The target is an ankyrin repeat protein from Strongyloidea, possibly just one domain of it. The site is a patch of helices and adjoining loops, approached here by a 76-residue helical minibinder.

Target sequence: MIGLSSLQDHRLRTPSHCAAAKGQMRMLKLLKQYNASFEIQNYRGDLPVHEAVQTGSKGKSSCLDARIVLSDSIADVVEWLLALQPSSINAASHEGRTCLHLAAAQGNLEMVILLCTKGCFVNPLMLYKGNLYTPLDVARRKDHQVVVDYLSTKHEAKRAEEIPEEEREKNRMSFEEQLVQGGVPPSQKAEHTMGLT

Starting binder: DEDDEDEEEEAYLEELEDDVEVYLAVLAHALRPKGESGVAERLYRRFRRAREEGDVDELRAIRAEALKELEKLMDQ

Folding the sequences together gives this model.
Amino acid sequence: MIGLSSLQDHRLRTPSHCAAAKGQMRMLKLLKQYNASFEIQNYRGDLPVHEAVQTGSKGKSSCLDARIVLSDSIADVVEWLLALQPSSINAASHEGRTCLHLAAAQGNLEMVILLCTKGCFVNPLMLYKGNLYTPLDVARRKDHQVVVDYLSTKHEAKRAEEIPEEEREKNRMSFEEQLVQGGVPPSQKAEHTMGLT
Amino acid sequence: DEDDEDEEEEAYLEELEDDVEVYLAVLAHALRPKGESGVAERLYRRFRRAREEGDVDELRAIRAEALKELEKLMDQ
């Protein structure tokens, strides 16, 4: 049963995740009209807005029927979702991955600018294969120099090594605890969802 | 070229299946509080069969029916 089993222990995707991932603005607005949640996490801890940002690397909404899309860009969907739920701009997956990490991994400067302009945290840490990364680290690792320049010059972004060791270790322990409690298979899902591979 | 045509058909099929899946998920959510999710459930069973068989015509029919039901909700 599509969508009807979305709140089980394995944290299946909700209809909001599905519509967000495809940039289907009209479906998202219909879901809002029928009081769907935009705050439920999937099995990786992602909100619908995370899936929309993840899709942003393709640049455009995907649908065979233009009446459903209503927009040429995923950025409009992300802005809509952030306006609906402002706290989601800094929401993180079980491994600490935020929208800014996702946009940085993709080299999506438009999305990075949008998020930073809306006041997102610039230096959140995420755990990936035993190491901690800020959005700047992710952009550097993926060789997205334009994003690296933007973050470092306009926002004084930091690398994880510039964050005090006590803070890094506290975050590492918290993320490892969440992964064990959440029952999420650790490295392959994180690798897939972060776009680092 | 036959390889190019096969790739185009696979891409169309994938996009069609994605549309149906999203439409049915939204429809099921919207109809559940009204006790009317049976339409979405019946369409989903057809969808699983059509996807398994690669039946493009049936997938298009399911998409059209799902969209028609969604349009009724949009008009309310």
């Amino acid at each position: 049963m599509i969508g009807l089993s979305s709140l089980q222990d394995h944290r299946l995707r909700t209809p909001s995740h599905c519509a967000a991932a495809k940039g289907q603005m009209r479906m998202l607005k219909l879901l809002k009209q029928y009081n769907a949640s935009f705050e439920i996490q999937n099995y990786r801890g992602d909100l619908p807005v995370h899936e929309a940002v993840q899709t942003g690397s393709k640049g455009k909404s995907s649908c065979l029927d233009a009446r459903i899309v209503l927009s040429d860009s995923i950025a409009d969907v992300v802005e809509w979702l952030l306006a609906l739920q402002p706290s989601s701009i800094n929401a993180a997956s079980h491994e600490g991955r935020t929208c800014l990490h996702l946009a940085a991994a993709q080299g999506n400067l438009e999305m990075v600018i949008l998020l930073c302009t809306k006041g997102c945290f610039v230096n959140p840490l995420m755990l990936y294969k035993g190491n901690l990364y800020t959005p700047l680290d992710v952009a550097r690792r993926k060789d997205h120099q334009v994003v690296v320049d933007y973050l470092s010059t306009k926002h004084e972004a930091k690398r994880a090594e510039e964050i005090p060791e006590e803070e890094r270790e506290k975050n590492r322990m918290s993320f490892e605890e969440q992964l064990v409690q959440g029952g999420v298979p650790p490295s392959q899902k994180a690798e897939h969802t972060m776009g680092l591979t | 070229d036959e390889d190019d045509e096969d790739e185009e058909e696979e891409a169309y099929l994938e996009e069609l299946e994605d549309d149906v899946e999203v439409y049915l998920a939204v429809l099921a959510h919207a109809l559940r509080p009204k006790g009317e999710s049976g339409v979405a459930e019946r369409l989903y069973r057809r969808f699983r069969r059509a996807r398994e068989e690669g039946d493009v015509d049936e997938l298009r029919a399911i998409r059209a029916e799902a969209l028609k039901e969604l349009e009724k909700l949009m008009d309310q």

All structures and binding outcomes here are computed predictions, not measurements. Each trial builds on the best design so far, called the baseline.

## Trial 1: H29F

Binder His29, in helix 1, rests against target Leu31, Tyr34 and Ala36 and hydrogen-bonds to Tyr34's backbone. With H29F, predicted affinity is higher than the starting design's. The phenyl ring gives up the hydrogen bond but adds target Leu4 and Asn35, suggesting that apolar coverage matters more here. H29F joins the baseline.

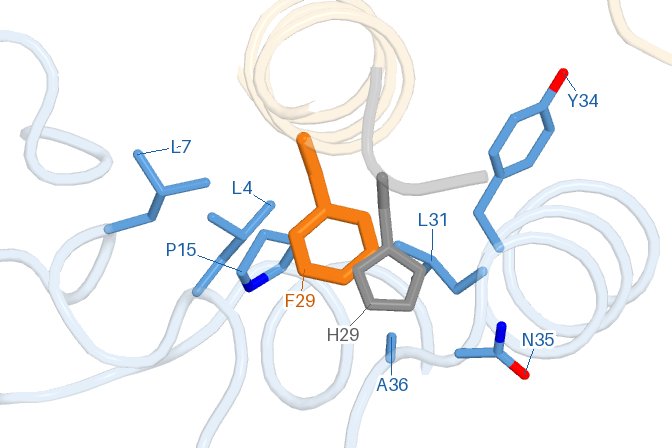
H29F near target Leu31, Tyr34 and Ala36, with the old side chain gray, the new one orange and target residues blue. Each close-up shows one of several predicted models, with close polar atoms joined by dashes; some don't hold up in repeat predictions, and the text doesn't count them.

## Trial 2: F29L and L67Y

Binder Phe29 occupies that same patch, while Leu67 in helix 3 touches target Ile68. Benchmarked against the baseline, the double replacement ranks lower for predicted binding. The binder shifts: Leu29 reaches only target Ser5 and Tyr34, and Tyr67 meets target Leu64 and Ile68. Losing the ring at 29 may be responsible, but neither replacement is isolated.

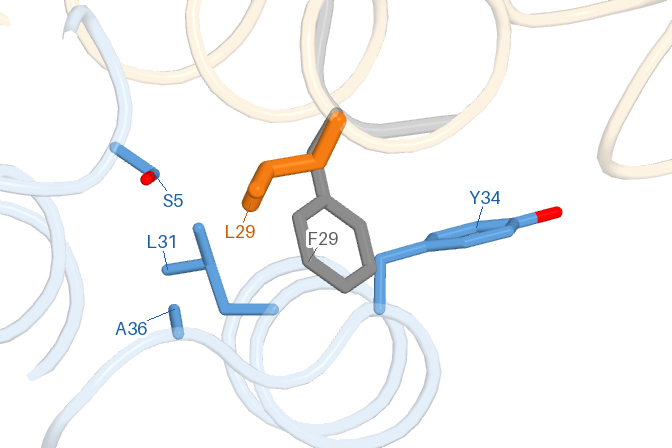
F29L near target Ser5, Leu31, Tyr34 and Ala36, with the old binder overlaid on the new pose.

## Trial 3: D18S and R32K

In binder helix 1, Asp18 forms a salt bridge with target Lys22, and Arg32 leans on target Leu4. Per the model, the pair probably lowers affinity. Ser18 hydrogen-bonds to that lysine, and Lys32 only grazes target Leu7. Binder Asp19 takes over the salt bridge, apparently without making up for the combined losses.

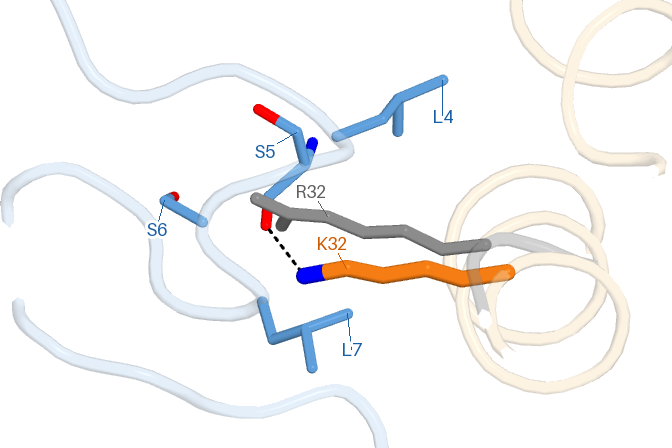
R32K beside target Leu4, Ser5, Ser6 and Leu7.

## Trial 4: E21R

Binder Glu21, in helix 1, has no consistent target partner. Versus the baseline, E21R is predicted to bind worse. Arg21 reaches target Leu7, but binder Asp18 cedes its salt bridge to Asp19, and contacts with target Cys63 and Leu64 are lost. Reversing the charge may unsettle the neighbouring interactions.

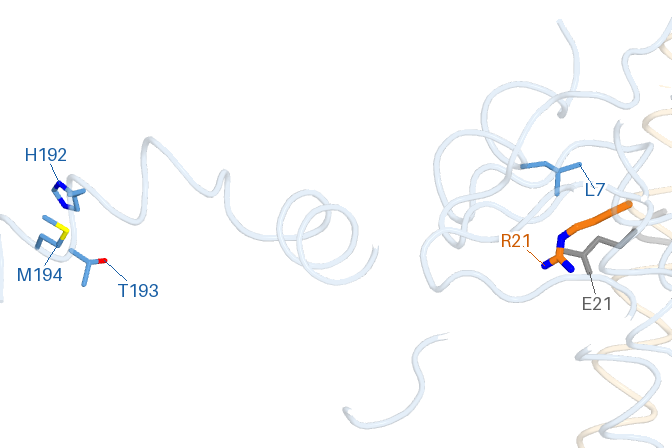
E21R with target Leu7, His192, Thr193 and Met194.

## Trial 5: F29Y

This replacement adds a hydroxyl to binder Phe29, which sits among target Leu4, Leu31, Tyr34, Asn35 and Ala36. The binder bearing F29Y is expected to engage the target far less tightly than the baseline does. Tyr29 trades target Leu4 for Pro15 and hydrogen-bonds to the backbone of target Asn35. That bond may not repay the cost of desolvating and accommodating the hydroxyl.

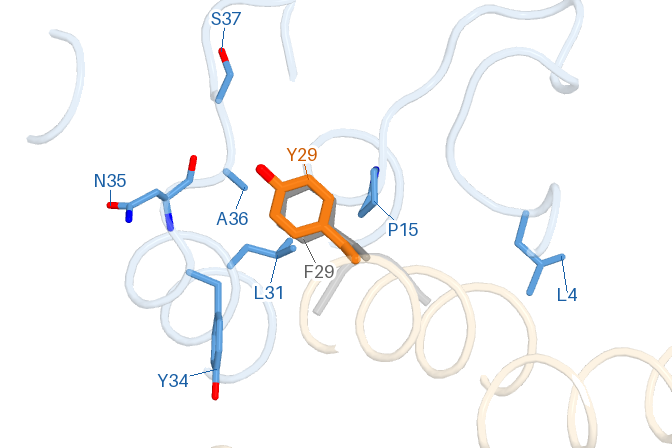
F29Y among target Pro15, Leu31, Tyr34, Asn35 and Ala36.

## Trial 6: R63Y

Binder Arg63, in helix 3, lies against target Leu64. The R63Y variant's modelled affinity comes out lower than the baseline's. Tyr63 touches the same leucine, while binder Glu15 loses its hydrogen bond to the backbone of target Cys63. These small differences do not clearly explain the drop.

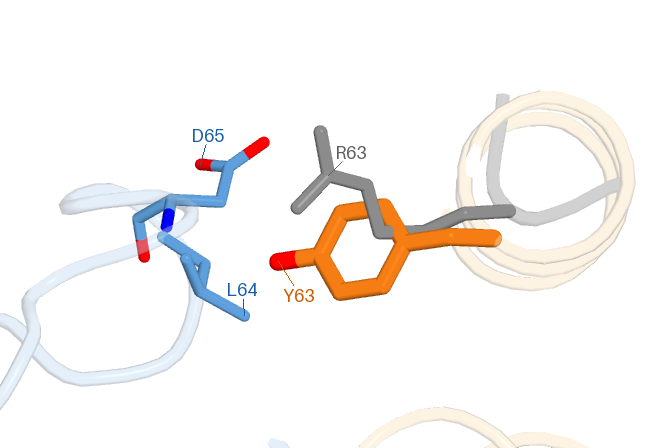
R63Y next to target Leu64 and Asp65.

## Trial 7: L16F and L73I

Binder Leu16 in helix 1 contacts target Leu64, and Leu73 in helix 3 contacts target Leu30 and Tyr34. Set against the baseline, this variant ranks far lower for predicted binding. Phe16 keeps its partner, but Ile73 merely brushes target Tyr34, the pose moves, and binder Asp18 loses its salt bridge. Extra bulk at 16, beta-branching at 73, or both could spoil the fit.

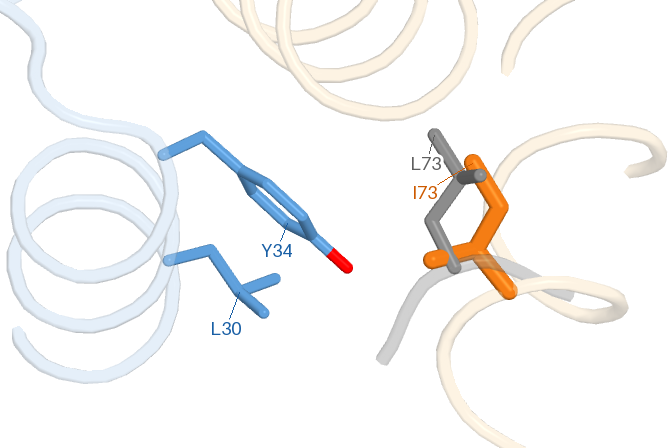
L73I beside target Leu30 and Tyr34.

## Trial 8: Y44E and M74E

Binder Tyr44 in helix 2 makes no lasting contact in the baseline, while Met74 in helix 3 touches target Arg26, Met27 and Leu30. According to the model, the two replacements probably boost affinity.

Glu74 keeps target Leu30 and forms a salt bridge with target Arg26, whereas Glu44 finds no partner. The binder also resettles, bringing its Val22 against target Lys22, Gln24 and Met27 and giving up some contacts with target Leu64 and Ile68. The new charge pair is a plausible cause, though Glu44 could contribute indirectly. Both replacements are carried forward.

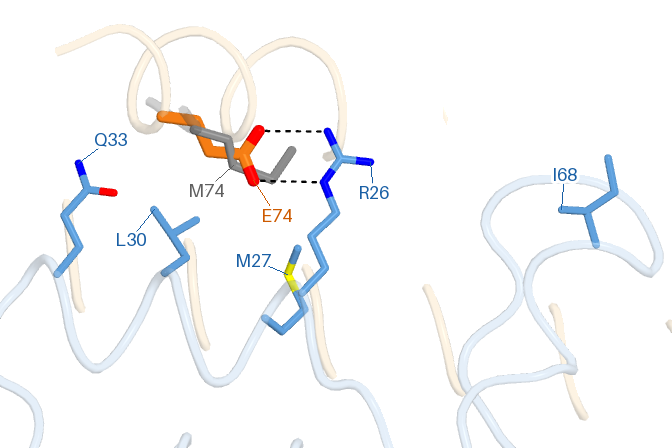
M74E near target Arg26, Met27 and Leu30.

## Trial 9: F29V

Binder Phe29 now nestles against target Pro15, Leu31, Tyr34 and Ala36. Relative to the new baseline, F29V is computed to bind worse. Valine retains only the first two partners, the pose changes, and binder Leu73 loses a backbone hydrogen bond to target Tyr34. Valine is likely too short to span the patch.

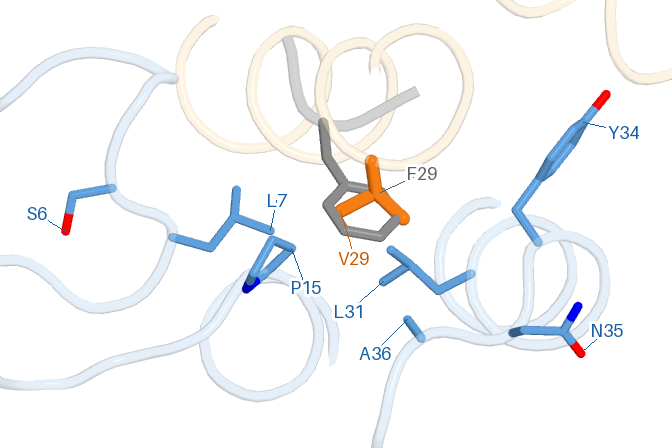
F29V with target Pro15, Leu31, Tyr34 and Ala36.

## Trial 10: F29W and R32A

Binder Phe29 starts from the same contacts, and nearby Arg32 just skims target Ser5. With both replacements, the binder is predicted to engage the target about as tightly as the baseline does. In a shifted pose, Trp29 covers target Pro15, Leu31 and Ala36 and hydrogen-bonds to Tyr34's backbone, while binder Ala32 has no stable contact. A larger, mostly apolar ring seems tolerated, at least alongside R32A. Neither is kept.

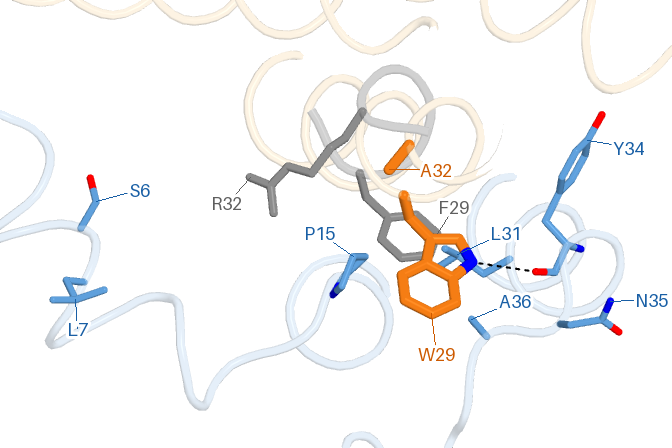
F29W and R32A near target Leu7, Pro15, Leu31 and Tyr34.

## Trial 11: D19L and A30V

In binder helix 1, Asp19 hydrogen-bonds to target Gln24, and Ala30 touches target Tyr34. This variant's predicted affinity is higher than the baseline's. The pose adjusts, with Leu19 lying against the same glutamine and Val30 against the same tyrosine. Burying more apolar surface probably helps, though the credit cannot be divided. Both enter the baseline.

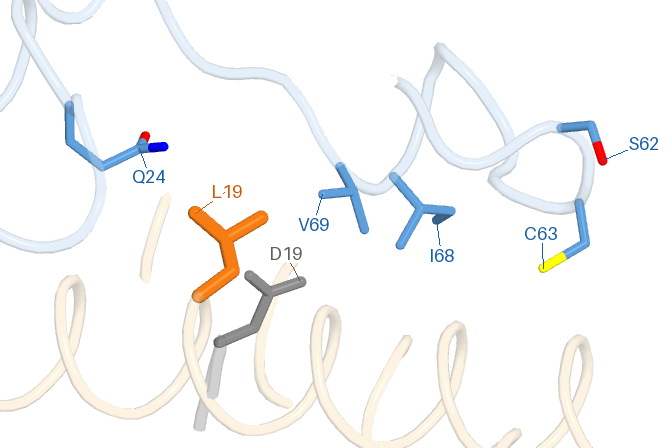
D19L near target Gln24, Cys63, Ile68 and Val69.

## Trial 12: P33K

Binder Pro33, late in helix 1, has no regular target contact. Measured up against the baseline in the model, P33K ranks about equally for predicted binding. Lys33 lightly touches target Tyr34 and Asn35. Binder Val30 gains target Leu30 while binder Val22 loses target Gln24 and Met27, so gains and losses may cancel. Proline stays.

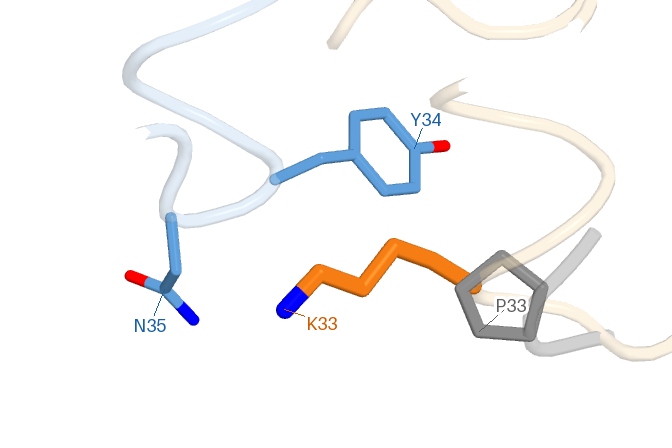
P33K beside target Tyr34 and Asn35.

## Trial 13: G38A

Binder Gly38 sits in helix 2, away from the target. Per the model, G38A probably leaves affinity about the same. Ala38 is also out of reach, which likely explains the result, despite a new salt bridge from binder Glu15 to target Lys22. The baseline is unchanged.

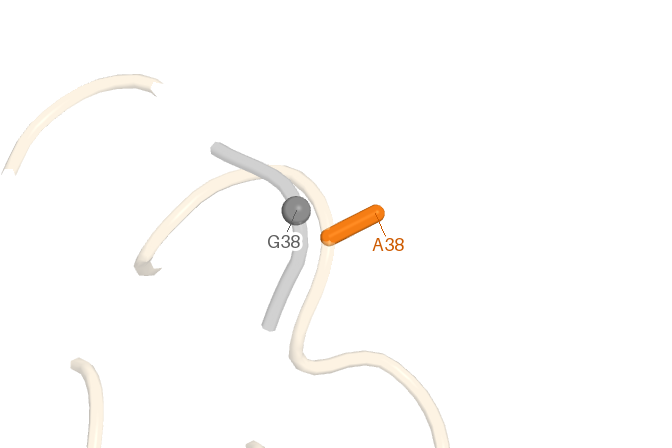
G38A, with no target residue close enough to draw.

## Trial 14: A25S

Binder Ala25, in helix 1, rests on target Pro15. Versus the baseline, A25S is expected to bind about equally well. Serine preserves that contact through a shift in pose, suggesting that either small side chain fits. Alanine is retained.

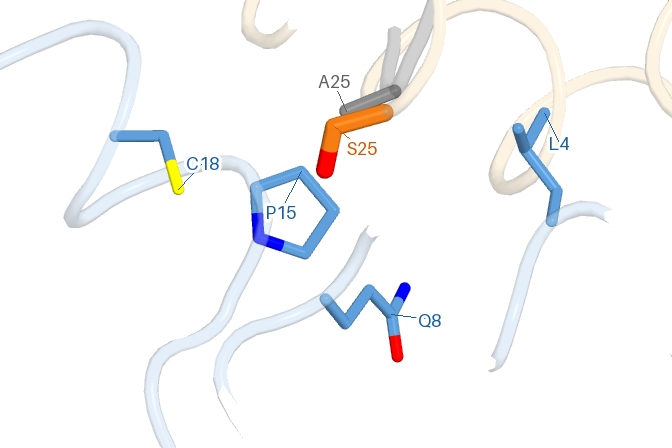
A25S with target Leu4, Gln8, Pro15 and Cys18.

## Trial 15: E41R

Binder Glu41, in helix 2, lacks a persistent target partner. The binder bearing E41R is modelled to hold the target about as tightly as the baseline does. Arg41 finds no partner either, so its charge probably matters little. The replacement is not adopted.

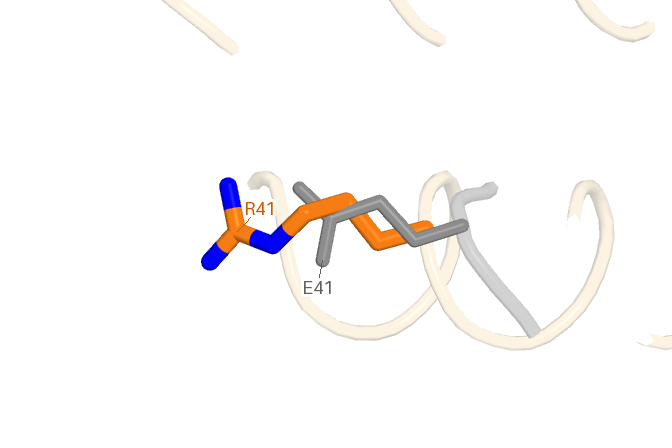
E41R, with no target residue near enough to show.

## The resulting design

The best design carries D19L, H29F, A30V, Y44E and M74E. It is predicted to bind far better than the start, with a confidently modelled interface.

Final binder: DEDDEDEEEEAYLEELEDLVEVYLAVLAFVLRPKGESGVAERLERRFRRAREEGDVDELRAIRAEALKELEKLEDQ

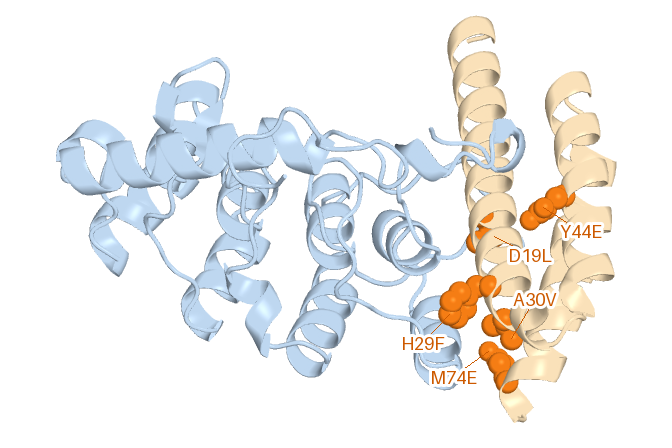
The whole final complex, with the target pale blue, the binder pale orange and side chains that differ from the start as orange spheres.

## What this target wants

The predictions favor a largely apolar face built from binder helices 1 and 3. Phe29 covers target Pro15, Leu31, Tyr34 and Ala36. Binder Val22, Tyr23, Val26 and Leu70 gather around target Met27, although those binder positions go untested. Leucine at 19 and valine at 30 are favored as a pair, and a small residue suits 25.

Around that core, the models favor acidic side chains facing basic ones: binder Asp18 with target Lys22, and binder Glu71 and Glu74 with target Arg26. Glu74's predicted benefit is seen only together with Y44E. The replacements tried at binder positions 33, 38 and 41 make little difference.

The predictions argue against tyrosine or a smaller aliphatic residue at binder position 29, arginine at 21 and tyrosine at 63. They also disfavor F29L with L67Y, D18S with R32K, and especially L16F with L73I.